# Nanobody variants against ABC transporter family protein 91

The target is ABC transporter family protein 91.

Target sequence: MLQVKQLQGGYGASKVLFGVDLDIATRQVVSLIGRNGMGKTTTVKTIMGMLATQGGSILLDGQPIEGHAPHRIAQLGIGLVPEGRRVFGSLSVEENLIATARNTRAGWHVGRVFDLFPRLKERRAQSARTLSGGEQQMLAVGRALLINPRLLILDEATEGLAPLIRQEIWNCLRRLKEEGQTILVIDKNLKEMATLVDRHHVLEKGRVVWQGSPAELAAQPELAQRYLGV

Starting nanobody, numbered sequentially along the chain: QLQLVESGGGLVQPGGSLRLSCAASGFIFSNDPMAWVRQPHGKGLEYIATINIDGDFAYYSDSVKGRFTISRDNAKNTLYLQMNSLKPEDTAMYYCARLSNDYWSASEYKGQGTQVTVSS

Backbone model:
Amino acid sequence: MLQVKQLQGGYGASKVLFGVDLDIATRQVVSLIGRNGMGKTTTVKTIMGMLATQGGSILLDGQPIEGHAPHRIAQLGIGLVPEGRRVFGSLSVEENLIATARNTRAGWHVGRVFDLFPRLKERRAQSARTLSGGEQQMLAVGRALLINPRLLILDEATEGLAPLIRQEIWNCLRRLKEEGQTILVIDKNLKEMATLVDRHHVLEKGRVVWQGSPAELAAQPELAQRYLGV
Amino acid sequence: QLQLVESGGGLVQPGGSLRLSCAASGFIFSNDPMAWVRQPHGKGLEYIATINIDGDFAYYSDSVKGRFTISRDNAKNTLYLQMNSLKPEDTAMYYCARLSNDYWSASEYKGQGTQVTVSS
Repeated sequence: MLQVKQLQGGYGASKVLFGVDLDIATRQVVSLIGRNGMGKTTTVKTIMGMLATQGGSILLDGQPIEGHAPHRIAQLGIGLVPEGRRVFGSLSVEENLIATARNTRAGWHVGRVFDLFPRLKERRAQSARTLSGGEQQMLAVGRALLINPRLLILDEATEGLAPLIRQEIWNCLRRLKEEGQTILVIDKNLKEMATLVDRHHVLEKGRVVWQGSPAELAAQPELAQRYLGV
Repeated sequence: QLQLVESGGGLVQPGGSLRLSCAASGFIFSNDPMAWVRQPHGKGLEYIATINIDGDFAYYSDSVKGRFTISRDNAKNTLYLQMNSLKPEDTAMYYCARLSNDYWSASEYKGQGTQVTVSS
């Protein structure tokens, strides 16, 4: 599905990524984990075409995607749920869902999103600006699903949310995995990821320094202590 | 330099038709979903039609569904609204709206509007 090879990047002269390697197989759920400031968000931005590469390659099913504009990468079937609540406040819940919808006959459509998040169904005609932050994040997840993505990326999508709302989003991801969705998760919650993720990638100072299963990570607590601070 | 210029409004009898156009400039038109918004005199804004970036999915409010058709021509940077079977209740200022969605932000921009008046 996605192959990131020796990816280099940053912000002008400020280099942040020093050769990131990341492989995601079709139907696989992988994580990119590490302390804040180690290049997680910069990696996502570079994959999504928000930042230009400074070296290396990004392949989607063997085809180079580096250098494409963000809308072109979205058209190739990569969906993103960023940290924060990115909703059109003047539009209703239902209008927000439809604005980015693509290929809804292929799987995800508004009805399925409402089944996944019944609170959004109850508020479907309500203006998105009047939703709570957690409801807005559910809406952002629903919008990403309606692209019917080949690869779904979640960049700390539960950060700052109440525990009940956070749990609903994690439950959503488990359902997506059961349906064969390919997922990249950037998050800090190792406990929640242990039952979801097939493979961790540990990022340190712009490089992947370790990768393996959740069981392998749990068997080596010194890795988590050294690179994740736990 | 972002500009949305609506045209095609005017006075029409009930049951008549109008076609609105919106010429867009100052942004990459094909990157963003677009919408039509109306405001009847003395009332709030109503989003009546929304179209995705490819132009193959559209949403309509119940008030216009079956009578209005939103479309876009990404080669001409133009958004359209075909309005059929017009009613006096459709009298409003009609705005073209850009729904900017660049993964890290969501912003809504409206043009100056074009007046549609449905009167016998």

All structures and binding effects described here are predicted by computation, and none has been measured in a laboratory.

## Round 1: N31D/N52D/Y59R

Two binder asparagines become aspartates, and Y59 becomes arginine. The starting design has no reliable placement on the target, so the old contacts are unknown. The variant ranks worse. Its placement is also uncertain, and the effects of the swaps cannot be separated.

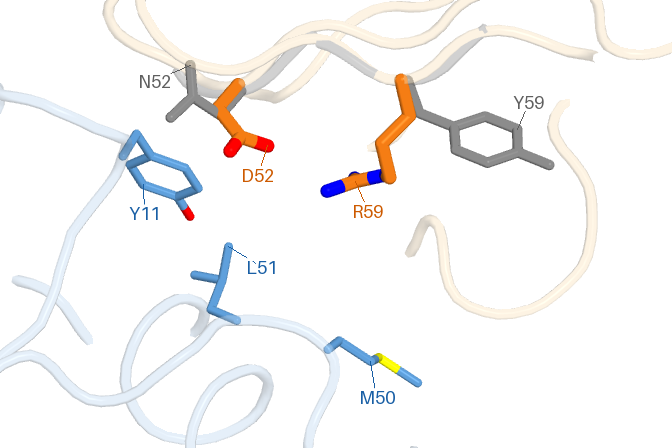
Y59R and N52D near target Y11, M50 and L51, with the old binder overlaid on the new pose (old side chains gray, new ones orange, target residues blue). Here and below, any dashes link polar atoms that lie close in one sampled model; the text goes by what most predictions agree on, which may be fewer bonds.

## Round 2: L99V

Binder L99, whose partners in the starting design are unknown, is shortened to valine. This swap is predicted to be damaging. No dependable binding geometry emerges to explain why.

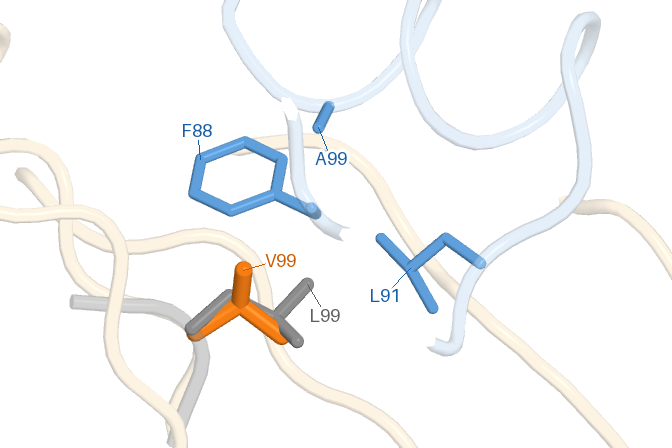
L99V beside target F88, L91 and A99.

## Round 3: E108D

Aspartate replaces binder E108, which has no established contacts, keeping the negative charge on a shorter side chain. The result ranks lower than the start. Reach may matter here, but the modelled complex is too uncertain to show it.

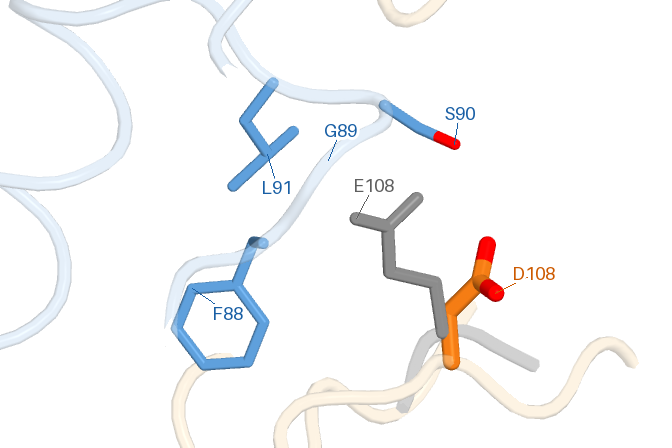
E108D with target F88, G89, S90 and L91.

## Round 4: Y103K

The aromatic ring of binder Y103, also without known partners, gives way to a flexible, positively charged lysine. Against the start, this ranks worse. Neither design is placed firmly enough to suggest a cause.

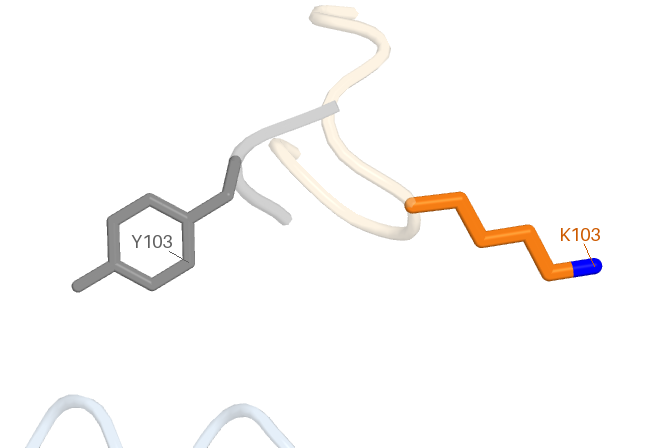
Y103K, with the old binder overlaid on the new pose and no target residue near enough to draw.

## Round 5: Y59H

Binder Y59, whose contacts are undefined, is swapped for histidine. The change is predicted to be advantageous, and the variant becomes the best design so far. The nanobody now adopts a well-defined position, with H59 against E94, E95 and I98 on a target helix. A smaller ring with nitrogens able to donate hydrogen bonds plausibly suits this acidic patch.

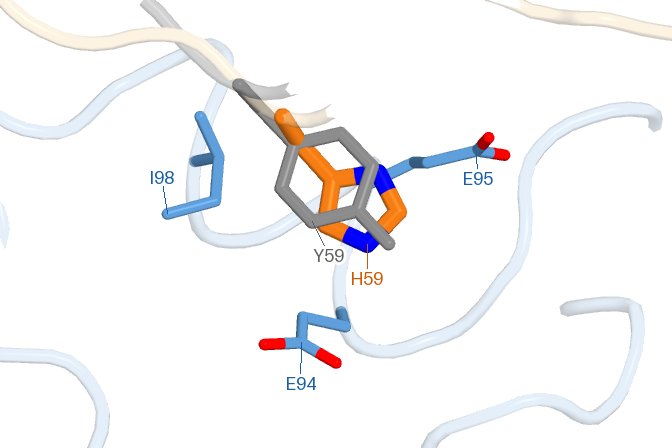
Y59H beside target E94, E95 and I98.

## Round 6: N52Y

In the best design so far, binder N52 makes a hydrogen bond to the backbone of target A101. With tyrosine in its place, the design ranks far worse. It no longer docks convincingly, perhaps because the large ring cannot fit where the short amide meets the target loop.

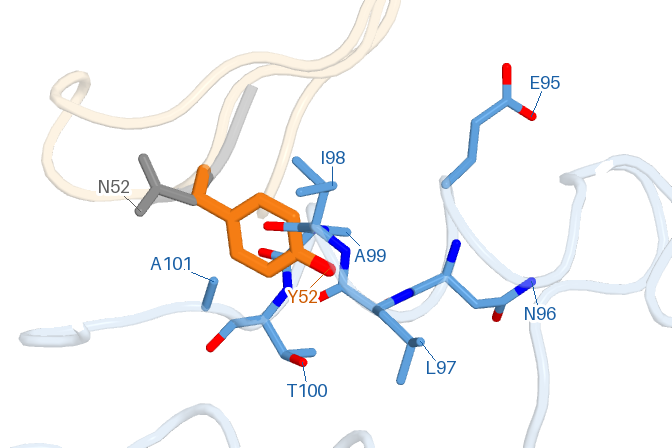
N52Y overlaid on the earlier design's pose, with target E95, N96, L97, I98, A99, T100 and A101.

## Round 7: N52L

The same asparagine, bonded to the target A101 backbone, now becomes leucine. This swap is predicted to be severely damaging, and it leaves the binder's position unresolved. Leucine is close to asparagine in size but has no polar group, which suggests that the hydrogen bond matters and that bulk alone does not explain the tyrosine result.

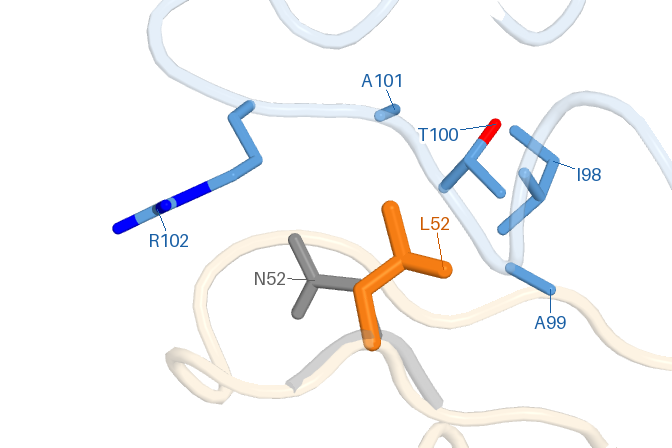
N52L overlaid on the earlier design's pose, with target I98, A99, T100, A101 and R102.

## Round 8: F57R

Arginine replaces binder F57, which rests against target A101 and T104. The variant ranks lower and cannot be placed with confidence. One possible reason is that a long, positive side chain is unwelcome near target R102.

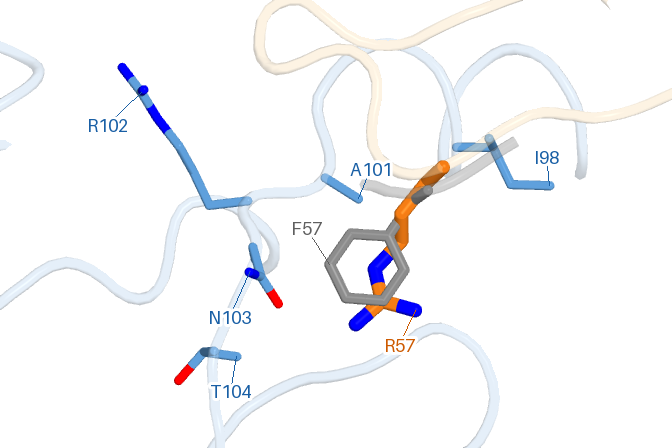
F57R with target I98, A101, R102, N103 and T104.

## Round 9: Y103S

Binder Y103 lies against target K45, M50, L80 and P82 and forms a hydrogen bond with D155. Cutting it back to serine gives a design that ranks far lower, with no trustworthy binding geometry. Serine keeps a hydroxyl but probably cannot reach as far or cover the largely nonpolar surface. The earlier lysine result is also consistent with a need for the ring.

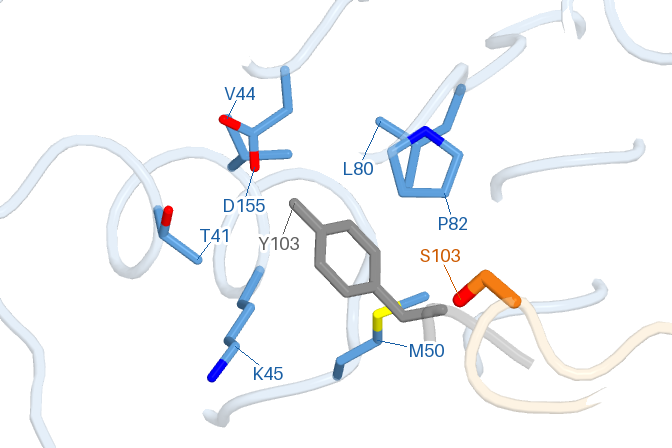
Y103S overlaid on the earlier design's pose, with target T41, V44, K45, M50, L80, P82 and D155.

## Round 10: D54P/H59Y/E108D

Proline replaces binder D54, the salt-bridge partner of target R102, while binder H59, against target E94, E95 and I98, returns to tyrosine. Aspartate replaces binder E108, which touches target F88 and S90 and hydrogen-bonds to the G89 and S90 backbone and the S90 side chain. Together the swaps are predicted to be highly damaging. The complex becomes uncertain, and no single swap can be blamed, although Y59 and D108 have each ranked lower in single comparisons.

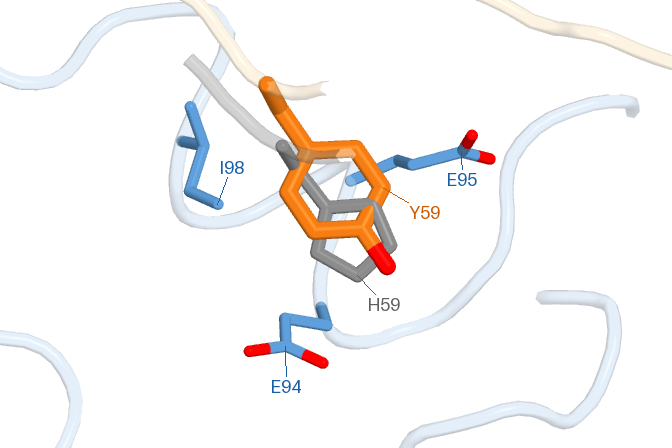
H59Y beside target E94, E95 and I98.

## Round 11: D54S

Binder D54, paired with target R102, is now changed alone, to serine. The design ranks far worse and loses its well-defined placement. Serine is small and polar but neutral, so the missing charge pair is the likely cause.

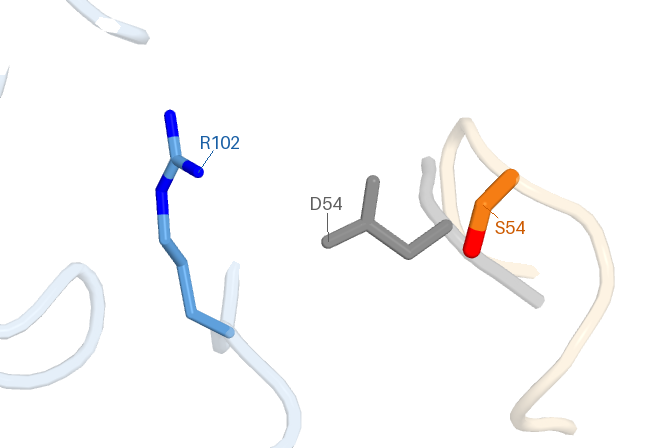
D54S beside target R102.

## Round 12: F57L

Leucine takes the place of binder F57, whose ring contacts target A101 and T104. This variant ranks far higher and is carried forward. L57 only grazes target I98, A101 and T104, so its own contacts do not explain the gain. A smaller, uncharged side chain may let neighbouring residues settle more comfortably than either phenylalanine or arginine allows.

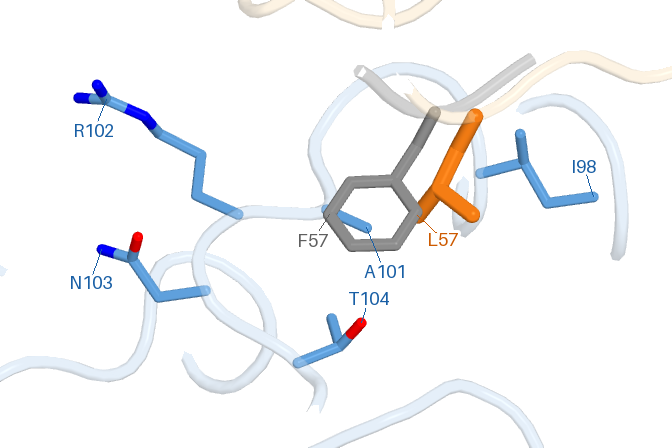
F57L with target I98, A101, R102, N103 and T104.

## Round 13: H59E

Binder H59 sits against target E94, E95 and I98, and by now also hydrogen-bonds to E95. Swapping it for glutamate is predicted to be damaging. E59 touches the same residues but loses the hydrogen bond and brings a negative charge close to target E94, making repulsion a likely contributor. Elsewhere, binder I28 loses contact with target H71.

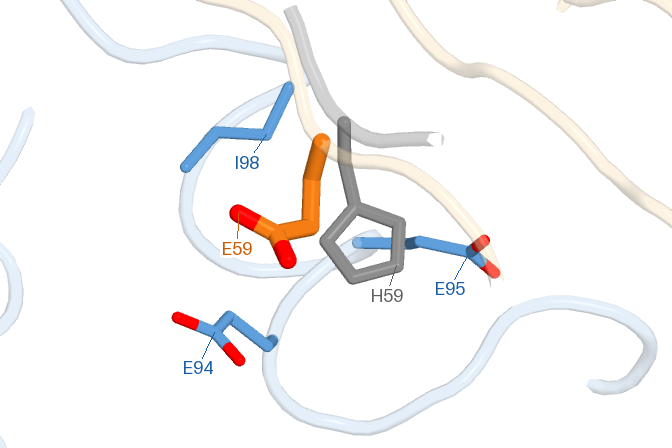
H59E beside target E94, E95 and I98.

## Round 14: A58S

Serine adds a hydroxyl to binder A58, which only brushes target I98. The swap is predicted to be tolerated, ranking about the same, and is not kept. S58 makes the same marginal contact, so the hydroxyl apparently has little to act on.

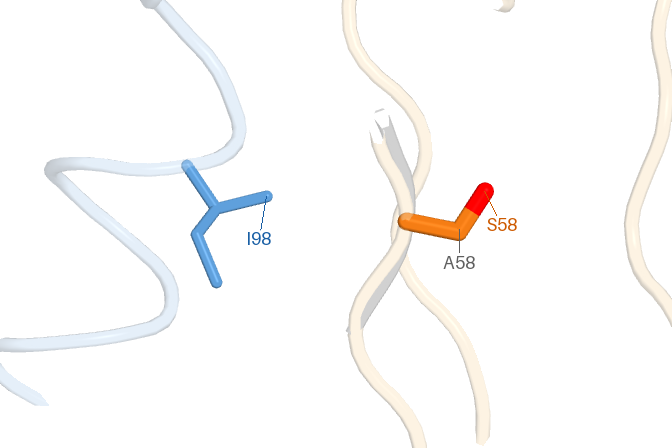
A58S beside target I98.

## Round 15: T50I/I53L/A106K

Binder T50, against target A99, becomes isoleucine, and binder I53, which hardly reaches that alanine, becomes leucine. Lysine replaces binder A106, which contacts target V87 and F88. The combination ranks better, and all three swaps enter the best design so far.

I50 now meets target E95 as well as A99, and L53 rests on target T100. K106 adds target R86 to its contacts, though it approaches the like-charged R143. Binder W104 gains target M48 and loses P82, while binder N52 and L99 stop packing against target A99 and L91, respectively. The added packing may outweigh these costs, but no swap can be credited individually.

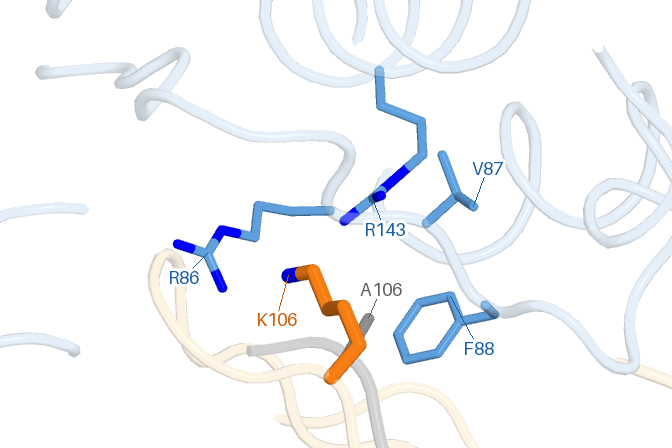
A106K with target R86, V87, F88 and R143.

## Round 16: H59Y/Y103F/E108A

Binder H59, hydrogen-bonded to target E95, becomes tyrosine, and binder E108, bonded to target S90, becomes alanine. Phenylalanine replaces binder Y103, which at this stage lies against target M48, A74 and L80 and bonds to the I78 backbone. The variant ranks far lower.

All of these hydrogen bonds disappear. Y59 still touches target E94, E95 and I98, and F103 retains target M48 and L80, but A108 has no lasting contact, and binder Y47 parts from target S90. Packing alone seems unable to replace the polar interactions, although each swap's share is unknown.

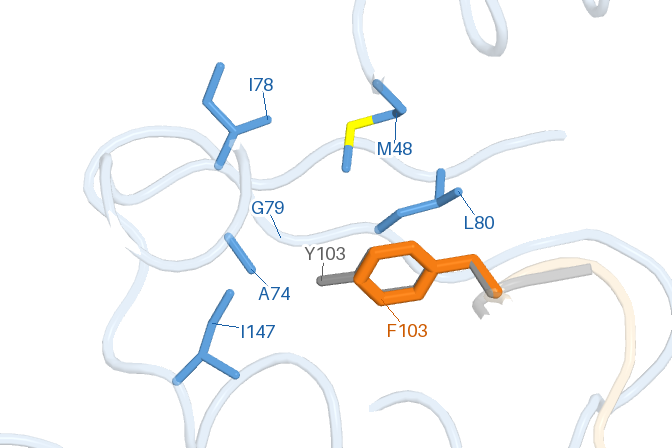
Y103F with target M48, A74, I78, G79, L80 and I147.

## Round 17: I50K

Lysine replaces binder I50, which lies against target E95 and A99. The swap is predicted to be strongly damaging, and no reliable complex results. Although target E95 offers an opposite charge, the space probably suits a compact, neutral residue such as isoleucine or threonine better than a long, charged one.

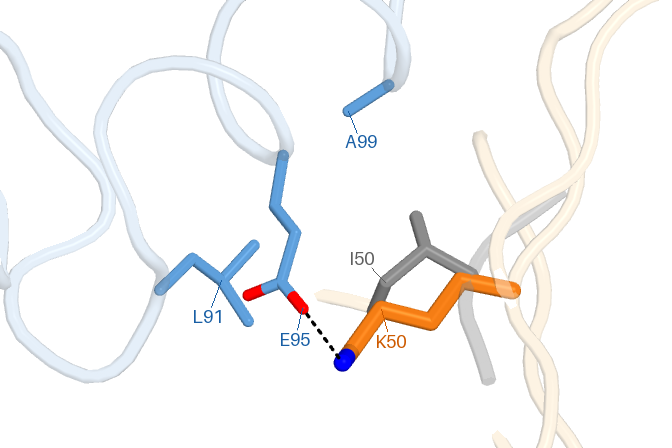
I50K with target L91, E95 and A99.

## The overall best design

The highest-ranked design carries T50I/I53L/F57L/Y59H/A106K. It ranks far better than the start, and its interface is predicted with confidence.

Final sequence: QLQLVESGGGLVQPGGSLRLSCAASGFIFSNDPMAWVRQPHGKGLEYIAIINLDGDLAHYSDSVKGRFTISRDNAKNTLYLQMNSLKPEDTAMYYCARLSNDYWSKSEYKGQGTQVTVSS

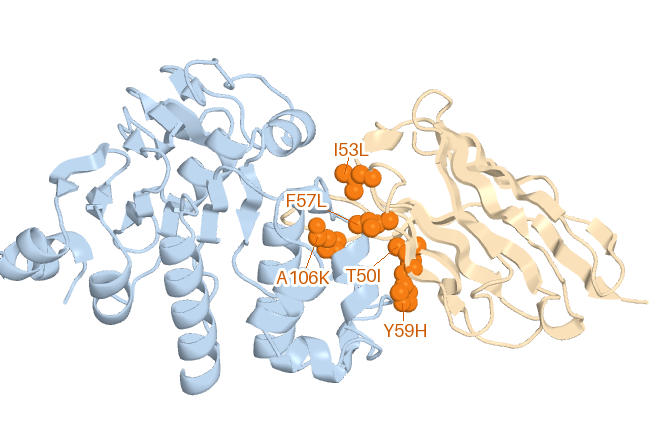
The whole final complex, with the target pale blue, the binder pale orange and the side chains that differ from the start as orange spheres.

## What this target wants from a binder

Along the target stretch from E94 to T104, the predictions favor specific polar partners: binder H59 against the acidic helix, N52 bonded to the target A101 backbone, and D54 paired with target R102. Around them they favor medium-sized aliphatic side chains, most clearly leucine at binder position 57. Binder I50 and L53, along with K106 near target R86, are supported as improvements only as a group.

On the target surface around M48 and L80, the favored design places aromatic rings, binder Y103 and W104, while binder E108 reaches target S90. Binder I28, N31, P33, Y47 and L99 complete the modelled interface. Of these supporting residues only L99 is varied alone, and the role of W104 likewise rests on its contacts only.

The predictions argue against long, positive side chains at binder positions 50 and 57, glutamate or tyrosine at 59, and losing the amide at 52, the charge at 54 or the ring at 103. Shortening binder L99 or E108 is also disfavored, though the single-swap evidence comes from the uncertainly placed starting design.